Interviewer: The target is UPF0235 protein Mal48_04960, from Planctomycetota.

Target sequence: MTLNIQTHENDALLLPIQALPGSRRNGIIGEHDGHLKVAVTQVPEKGKANKAIIKLLSKELQLSKSQLMIVSGETNSRKKLRITGISSEQLLERLKKFLNR

Starting nanobody sequence: EVQLVESGGGLVQPGGSLRLSCAASGFDFEFYYMSWVRQAPGKGLEWVAVINIDSDYKDYVDSVKGRFTISRDNAKKSLYLQMNSLRAEDTAVYYCARNQGRQDDDYYHNFDVRGQGTLVTVSS

A model of the two together, with the target as the first chain:
């Protein structure tokens, strides 16, 4: 099972996300159906869950918030995250410890 | 290099219609929110409309809601603005813009204008 990361010529990535808002804890919990599963404690209200997802991923992947943008599925549990300034290989290496569950 | 080339402006009577186009190159167009912004004579830039990468989220400044429609074609790397029921106050140079910024910013205000724009004049 692998994440369905999309790449193009200009060094930007799209990472599919399955969000689990209103969870007991924040965390990257694994992969399902090509999507990175991400739990946040914030409810899905007025962008609060989206901001929490960005904060969590910035911390866990050691990327700045400016490198991360939700560009699809803003009000949907399935989202697409644009990531800049990192290769798909580097991203997968940083995710490796979460995907071995 | 990022390039944004606007076209489709012109002179039109009040109540008329125009369709603006924007050709994009030099970046992954299909990965970015895109906007139309405009500058009326002697005024600053005003955000007009925004669209996400899948066209399932669109928003407009209140003054154009119901009259203007933003759309995109990711295969052609093109952005469009259908403008109906035009009014004199819609007279402006229209620019297409790539949205930039962080998720926790107001991304409607963080846009990158690169082109010459296209002039829309609404006059009897």
């Amino acid at each position: 099972m692998t994440l369905n990361i999309q790449t193009h010529e200009n060094d930007a990535l799209l990472l599919p996300i399955q969000a689990l808002p209103g969870s007991r804890r924040n965390g990257i919990i694994g992969e399902h159906d090509g999507h990175l599963k991400v739990a946040v404690t914030q409810v899905p209200e007025k962008g609060k869950a989206n901001k929490a997802i960005i904060k969590l991923l910035s911390k866990e992947l050691q990327l700045s918030k400016s490198q991360l943008m939700i560009v699809s599925g803003e009000t949907n549990s399935r989202k697409k995250l644009r990531i800049t300034g990192i290769s798909s290989e580097q991203l997968l290496e940083r995710l490796k410890k979460f995907l071995n569950r | 290099e990022v390039q944004l080339v606007e076209s489709g402006g012109g002179l039109v009577q009040p109540g008329g219609s125009l369709r603006l186009s924007c050709a994009a190159s030099g970046f992954d167009f299909e990965f970015y929110y895109m906007s139309w912004v405009r500058q009326a004579p002697g005024k600053g830039l005003e955000w007009v409309a925004v669209i996400n990468i899948d066209s399932d989220y669109k928003d407009y400044v209140d003054s154009v809601k119901g009259r203007f429609t933003i759309s995109r074609d990711n295969a052609k790397k093109s952005l469009y603005l259908q403008m109906n029921s035009l009014r004199a106050e819609d007279t402006a140079v229209y620019y297409c813009a790539r949205n930039q910024g962080r998720q926790d910013d107001d991304y409607y205000h963080n846009f990158d204008v690169r082109g010459q724009g296209t002039l829309v004049t609404v006059s009897s």

Designer: All structures and binding outcomes here are computed predictions, not measurements.

Interviewer: Numbering sequentially along each chain, what does F27Y+I53W do to the nanobody?

Designer: It is predicted to bind far worse than the start, which remains the baseline. Binder F27 in CDR1 only grazes target N10, while I53 in CDR2 rests against target L14, V71 and S72 and shares a backbone hydrogen bond with V71. The variant has no reliable pose. Tryptophan may be too bulky there, but this pair cannot separate the edits.

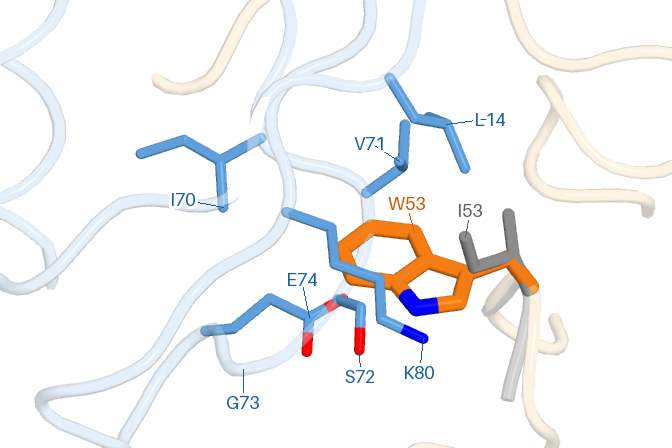
I53W laid onto the baseline pose, with the old side chain gray, the new one orange, and target residues including L14, V71 and S72 blue. Only one of the repeated predictions is pictured each time, with dashes for its possible hydrogen bonds; the text goes by what most predictions agree on, which may be fewer bonds.

Interviewer: What about Y32H in CDR1?

Designer: The edit is predicted to be neutral and is not kept. Histidine lies against target R82 as tyrosine does, suggesting that either ring serves. Binder Y33 gains contacts with target M69 and I70, without evident benefit.

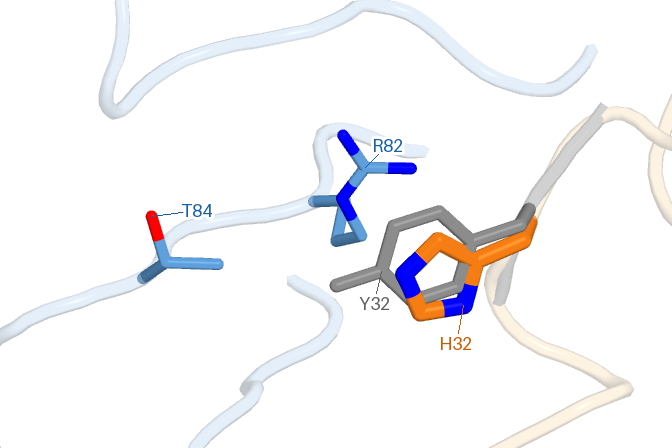
Y32H beside target R82 and T84.

Interviewer: How does D28L+I53N fare?

Designer: It is computed to be strongly unfavorable, so the baseline stands. Leucine cannot make the hydrogen bond from binder D28 in CDR1 to target N10, and asparagine puts a polar group where I53 meets the hydrophobic target residues L14 and V71. Either could matter, and no dependable pose emerges to distinguish them.

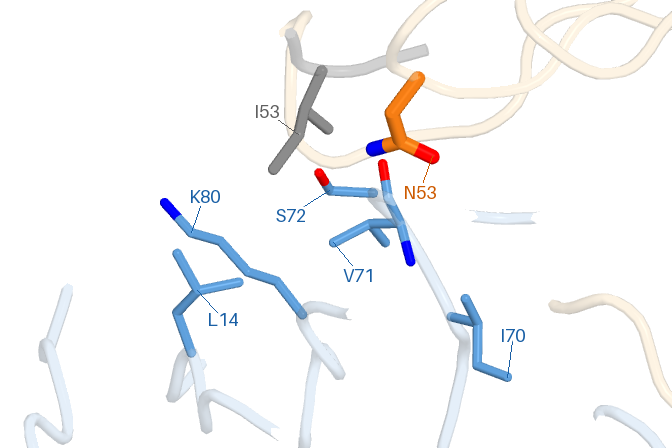
I53N near target L14, V71 and S72.

Interviewer: And F31Y+D54G?

Designer: This pair is predicted to weaken binding greatly and is dropped. In the baseline, F31 in CDR1 nestles among target Q6, H8, A12, L13, L14 and R82, while D54 in CDR2 hydrogen-bonds to target S72 and forms a salt bridge with K80. Glycine has no side chain for either bond, a plausible cost, although the variant cannot be placed with confidence.

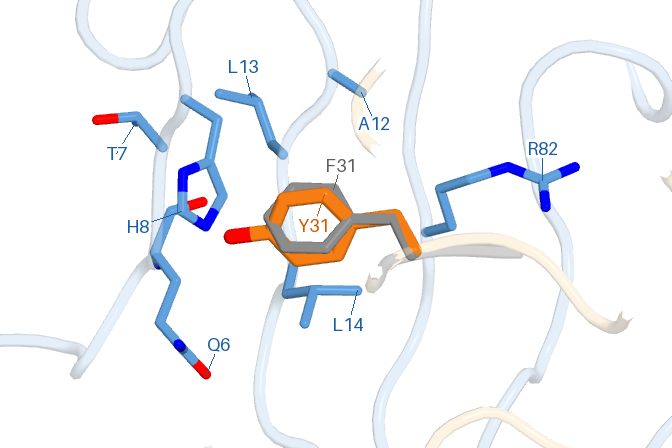
F31Y laid onto the baseline pose, among target Q6, H8, L14 and R82.

Interviewer: What happens with Y33I+N52Q?

Designer: It is predicted to strengthen binding and becomes the baseline. In CDR1, I33 gives up tyrosine's hydrogen bond to target E74 and sits against the hydrophobic M69 and V71. In CDR2, Q52 keeps asparagine's bond to target E74, touches V71 and S72, and reaches the backbone of G73 and E74.

Nearby, binder D56 gains hydrogen bonds to target S72 and G73 and no longer sits close to the like-charged E74, which binder Y57 now contacts. The pair seems to match both the greasy and polar parts of this stretch, though neither edit can take sole credit.

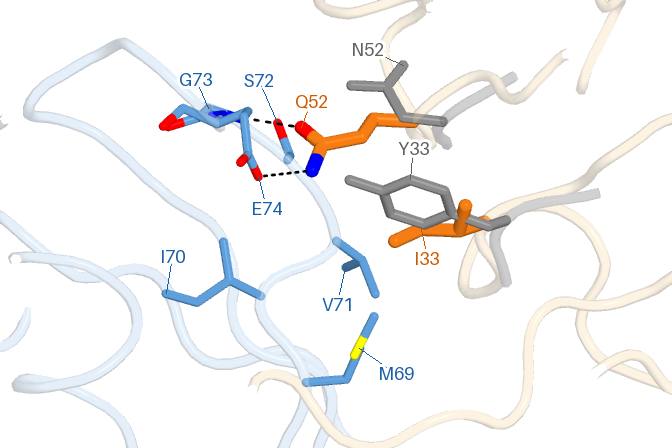
Y33I+N52Q along target M69 through E74.

Interviewer: From that baseline, what does I53Y do?

Designer: By the score it is far inferior, so I53 stays. No trustworthy pose is found. As a lone edit, it shows that this position is sensitive, probably because a large ring crowds target L14, V71 and S72 and disturbs the backbone pairing with V71.

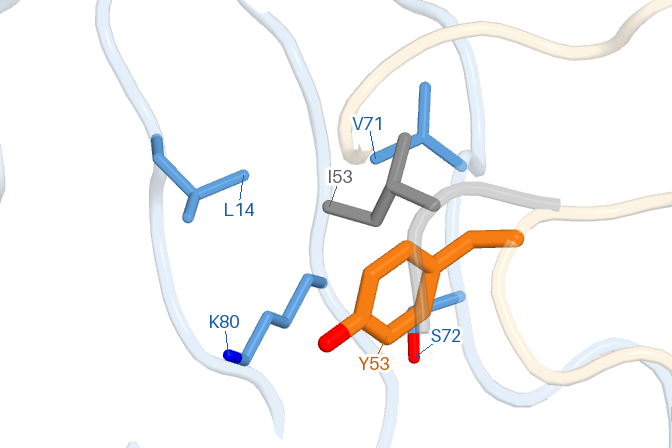
I53Y beside target L14, V71, S72 and K80.

Interviewer: How about Y57F+D104Q?

Designer: Predicted binding is about the same, and neither edit is kept. F57 in CDR2 still leans on target E74, so that contact apparently needs no hydroxyl. In CDR3, D104 touches target K51 and pairs with K65, whereas Q104 bonds to the backbone of target I70. Binder D105 gains a salt bridge to target K51, but binder Q103 loses target I54 and I70. The gains and losses may cancel.

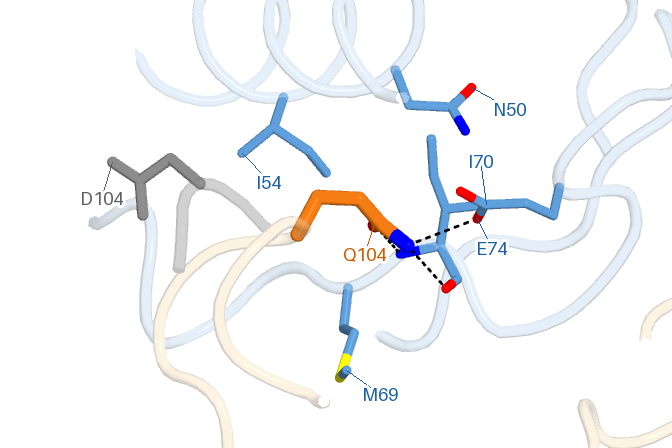
D104Q near target I54, M69 and I70, with the old binder laid onto the new pose.

Interviewer: What does D54E change?

Designer: It is computed to be neutral, leaving D54 in place. Glutamate preserves the hydrogen bond to target S72 and the salt bridge with K80, adding some packing against both. An acid of either length seems to fit.

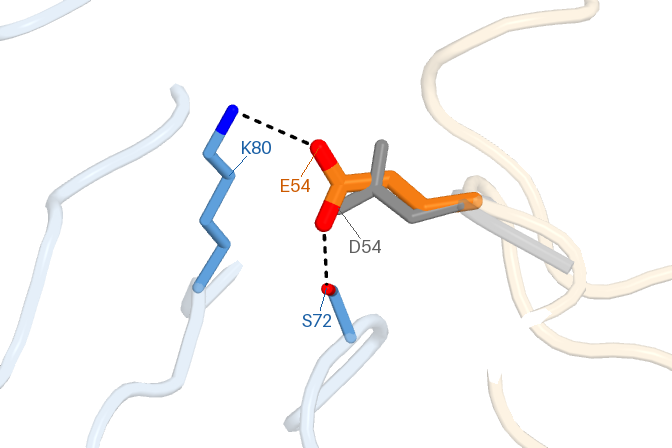
D54E with target S72 and K80.

Interviewer: And F27N+F31Y?

Designer: The variant is level with the baseline by the score and is not adopted. Binder N27 touches target H8 and bonds to it through its own backbone. Y31 keeps much of phenylalanine's packing and adds hydrogen bonds to target Q6 and the T7 backbone, while binder D28 loses target N10. Since tyrosine is tolerated here, D54G looks the likelier problem in F31Y+D54G.

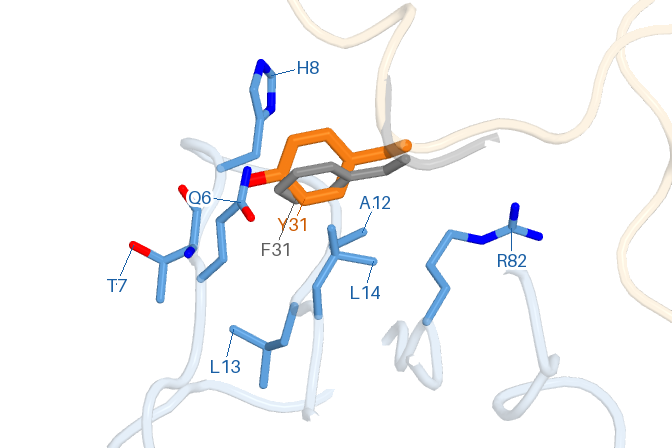
F31Y among target Q6, T7, H8 and L14.

Interviewer: What comes of I33F+Q52H?

Designer: It is predicted to be highly deleterious, so both baseline residues stay. F33 still meets target M69 and V71, but H52 merely touches target E74, losing glutamine's hydrogen bonds to the G73–E74 loop and its contacts with V71 and S72. The rigid ring probably cannot reproduce the flexible amide's reach, though extra bulk at binder position 33 could contribute.

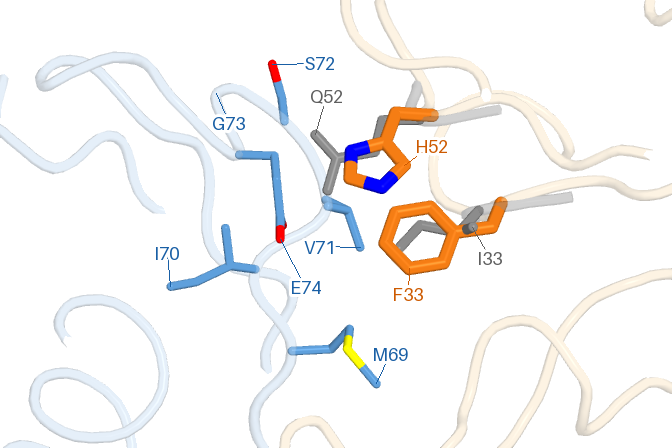
I33F+Q52H beside target M69, V71, G73 and E74.

Interviewer: What is the result for Y32D?

Designer: It is predicted to bind about equally well, and Y32 is retained. Aspartate forms a salt bridge with target R82, but binder F31 loses its backbone hydrogen bond to that arginine, and binder Q103 loses target I54. A new charge pair need not bring a net gain.

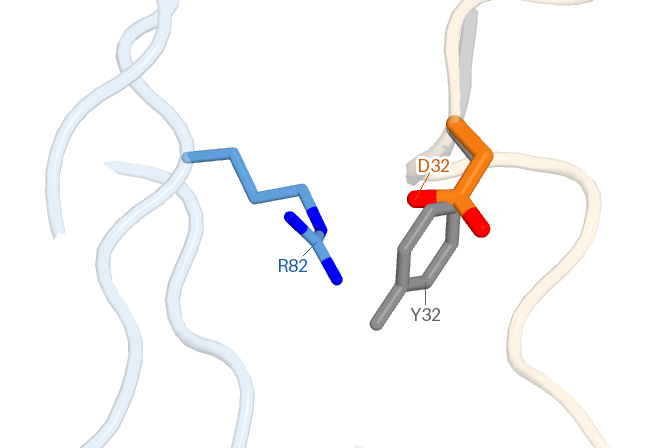
Y32D beside target R82.

Interviewer: How does I53V+Q103G compare?

Designer: This pair is predicted to be neutral and is not carried forward. V53 loses target L14 but holds the backbone bond to V71 and the contacts with V71 and S72, so a compact, branched hydrophobe seems sufficient. In CDR3, G103 gives up glutamine's contacts with target I54, M69 and I70 and makes a backbone hydrogen bond with K65, which may compensate.

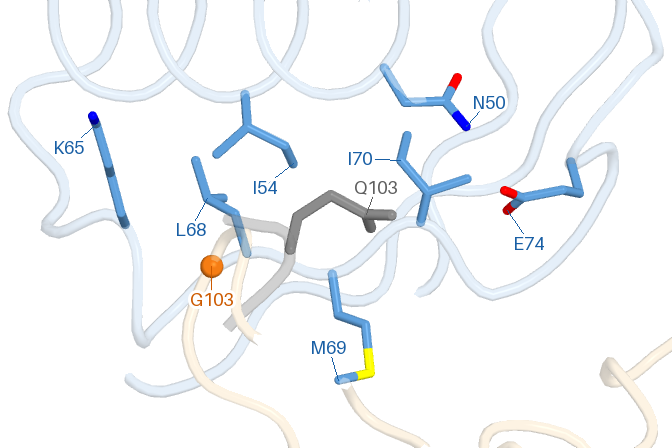
Q103G near target I54, K65, M69 and I70.

Interviewer: What about Y107K in CDR3?

Designer: It is computed to be favorable and joins the baseline. Tyrosine lies against target M69 and hydrogen-bonds to E74. Lysine keeps the M69 contact and forms a salt bridge with E74. It likely suits this spot because its hydrocarbon stem can cover methionine while its charged tip meets the acid.

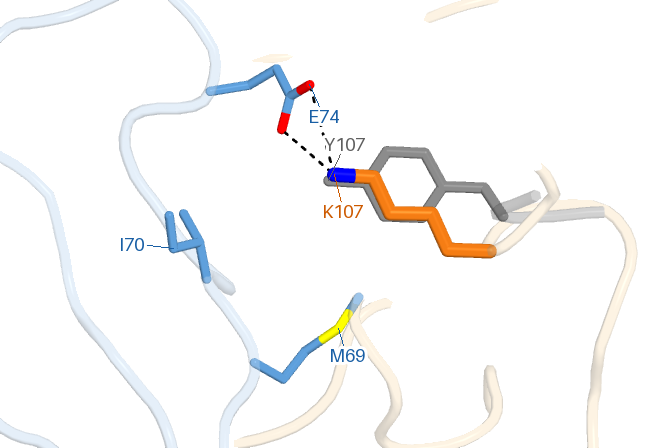
Y107K with target M69, I70 and E74.

Interviewer: What does F31W+D54Y do?

Designer: It is predicted to bind much worse and is set aside. W31 touches the same target residues as phenylalanine. Y54 trades the salt bridge with target K80 for a hydrogen bond and touches S72 without bonding to it. Binder I53 also loses target L14, though I33 gains target M69. Losing the acid is a plausible cause, but crowding by tryptophan cannot be excluded.

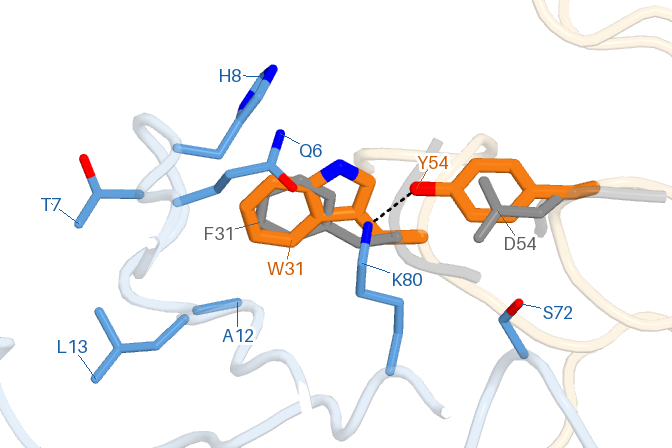
F31W+D54Y with target Q6, H8, S72 and K80.

Interviewer: And F31K+D54E?

Designer: This variant is far inferior by the score, so the baseline holds. Its placement on the target is uncertain. Because D54E alone is predicted to be neutral in an earlier baseline, suspicion falls on lysine, which would bring a charge to the site around target A12, L13 and L14 where binder F31 puts its ring.

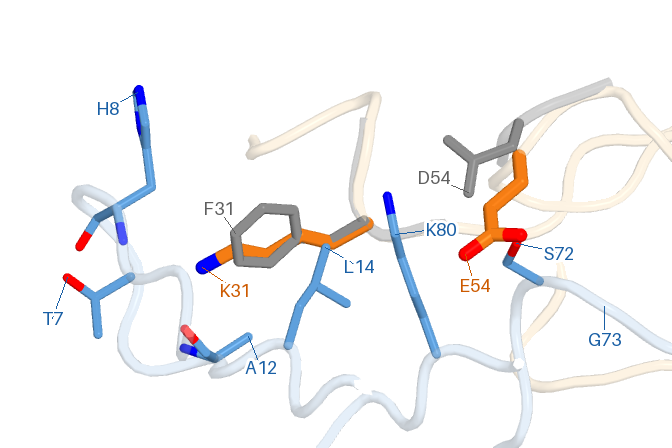
F31K+D54E laid onto the baseline pose, near target H8, A12, L14, S72 and K80.

Interviewer: How does F31W+Q52N turn out?

Designer: It is predicted to weaken binding sharply, and neither edit stays. W31 again keeps phenylalanine's contacts. N52 retains a hydrogen bond to target E74 but loses glutamine's packing and its bonds to the I70, G73 and E74 backbone. Binder K107 picks up a bond to target I70, but binder D56 loses target G73 and again sits near the like-charged E74. This suggests that glutamine's length matters, although tryptophan is never tested alone.

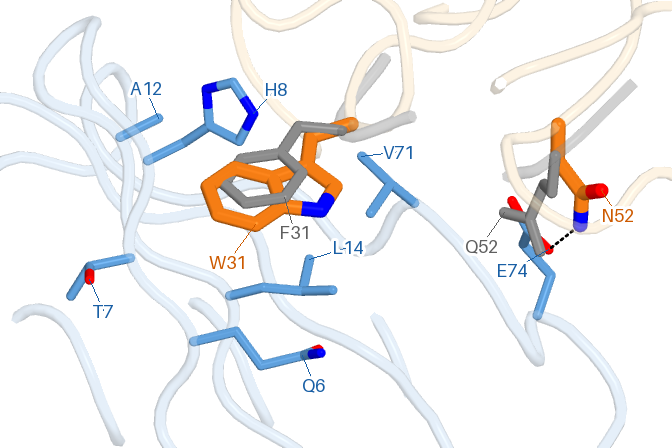
F31W+Q52N with target H8, L14, V71 and E74.

Interviewer: What happens with D28T+K58I?

Designer: The pair is predicted to be beneficial and is carried forward. Binder D28 hydrogen-bonds to target H8 and N10. T28 stays against H8 and bonds to target D11 through both side chain and backbone, and a neutral hydroxyl plausibly suits that acid better than another negative charge. Binder I33 also gains contact with target M69. Position 58 in CDR2 has no consistent target contact before or after, so contacts cannot explain any part it plays.

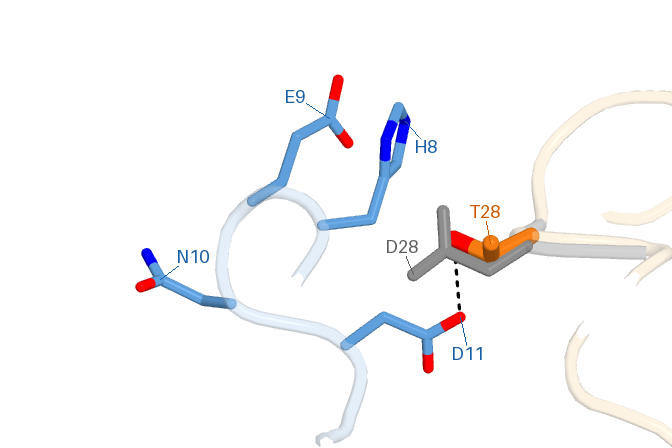
D28T beside target H8, N10 and D11.

Interviewer: Which design is best overall?

Designer: The one carrying D28T+Y33I+N52Q+K58I+Y107K. It is predicted to bind far better than the start, with a confidently modelled interface.

Final sequence: EVQLVESGGGLVQPGGSLRLSCAASGFTFEFYIMSWVRQAPGKGLEWVAVIQIDSDYIDYVDSVKGRFTISRDNAKKSLYLQMNSLRAEDTAVYYCARNQGRQDDDKYHNFDVRGQGTLVTVSS

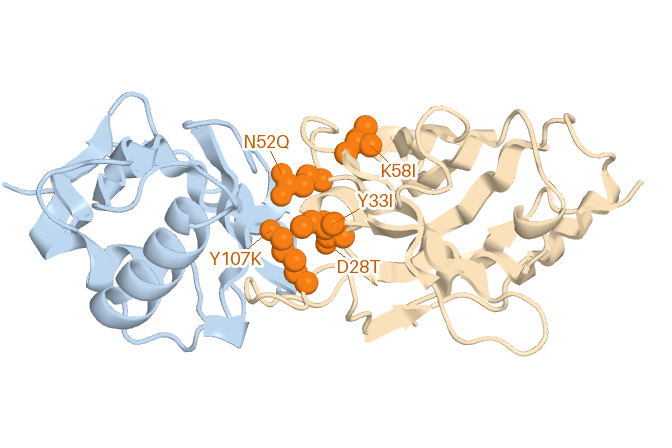
The whole final complex, with the target pale blue, the binder pale orange, and side chains that differ from the start as orange spheres.

Interviewer: What does this target want from a binder?

Designer: The predictions favor a close fit along the target's strand and loop from M69 to E74. Binder position 53 suits isoleucine or valine, with its backbone paired to target V71. Glutamine at binder 52 reaches the loop backbone, alongside isoleucine at 33 against target M69 and V71. Complementary charges flank this core: an acid at binder 54 for target K80, and lysine at binder 107 for target E74.

On the target's Q6 to L14 stretch, they favor phenylalanine at binder 31, with tyrosine apparently tolerated. Threonine at binder 28 fits near target D11, though it is only seen together with K58I. Binder positions 32, 57, 103 and 104 appear more forgiving.

The predictions argue most directly against a large aromatic at binder 53. With less certainty, because the edits come in pairs, they also disfavor asparagine at 53, histidine or asparagine at 52, loss of the acid at 54, and lysine or tryptophan at 31.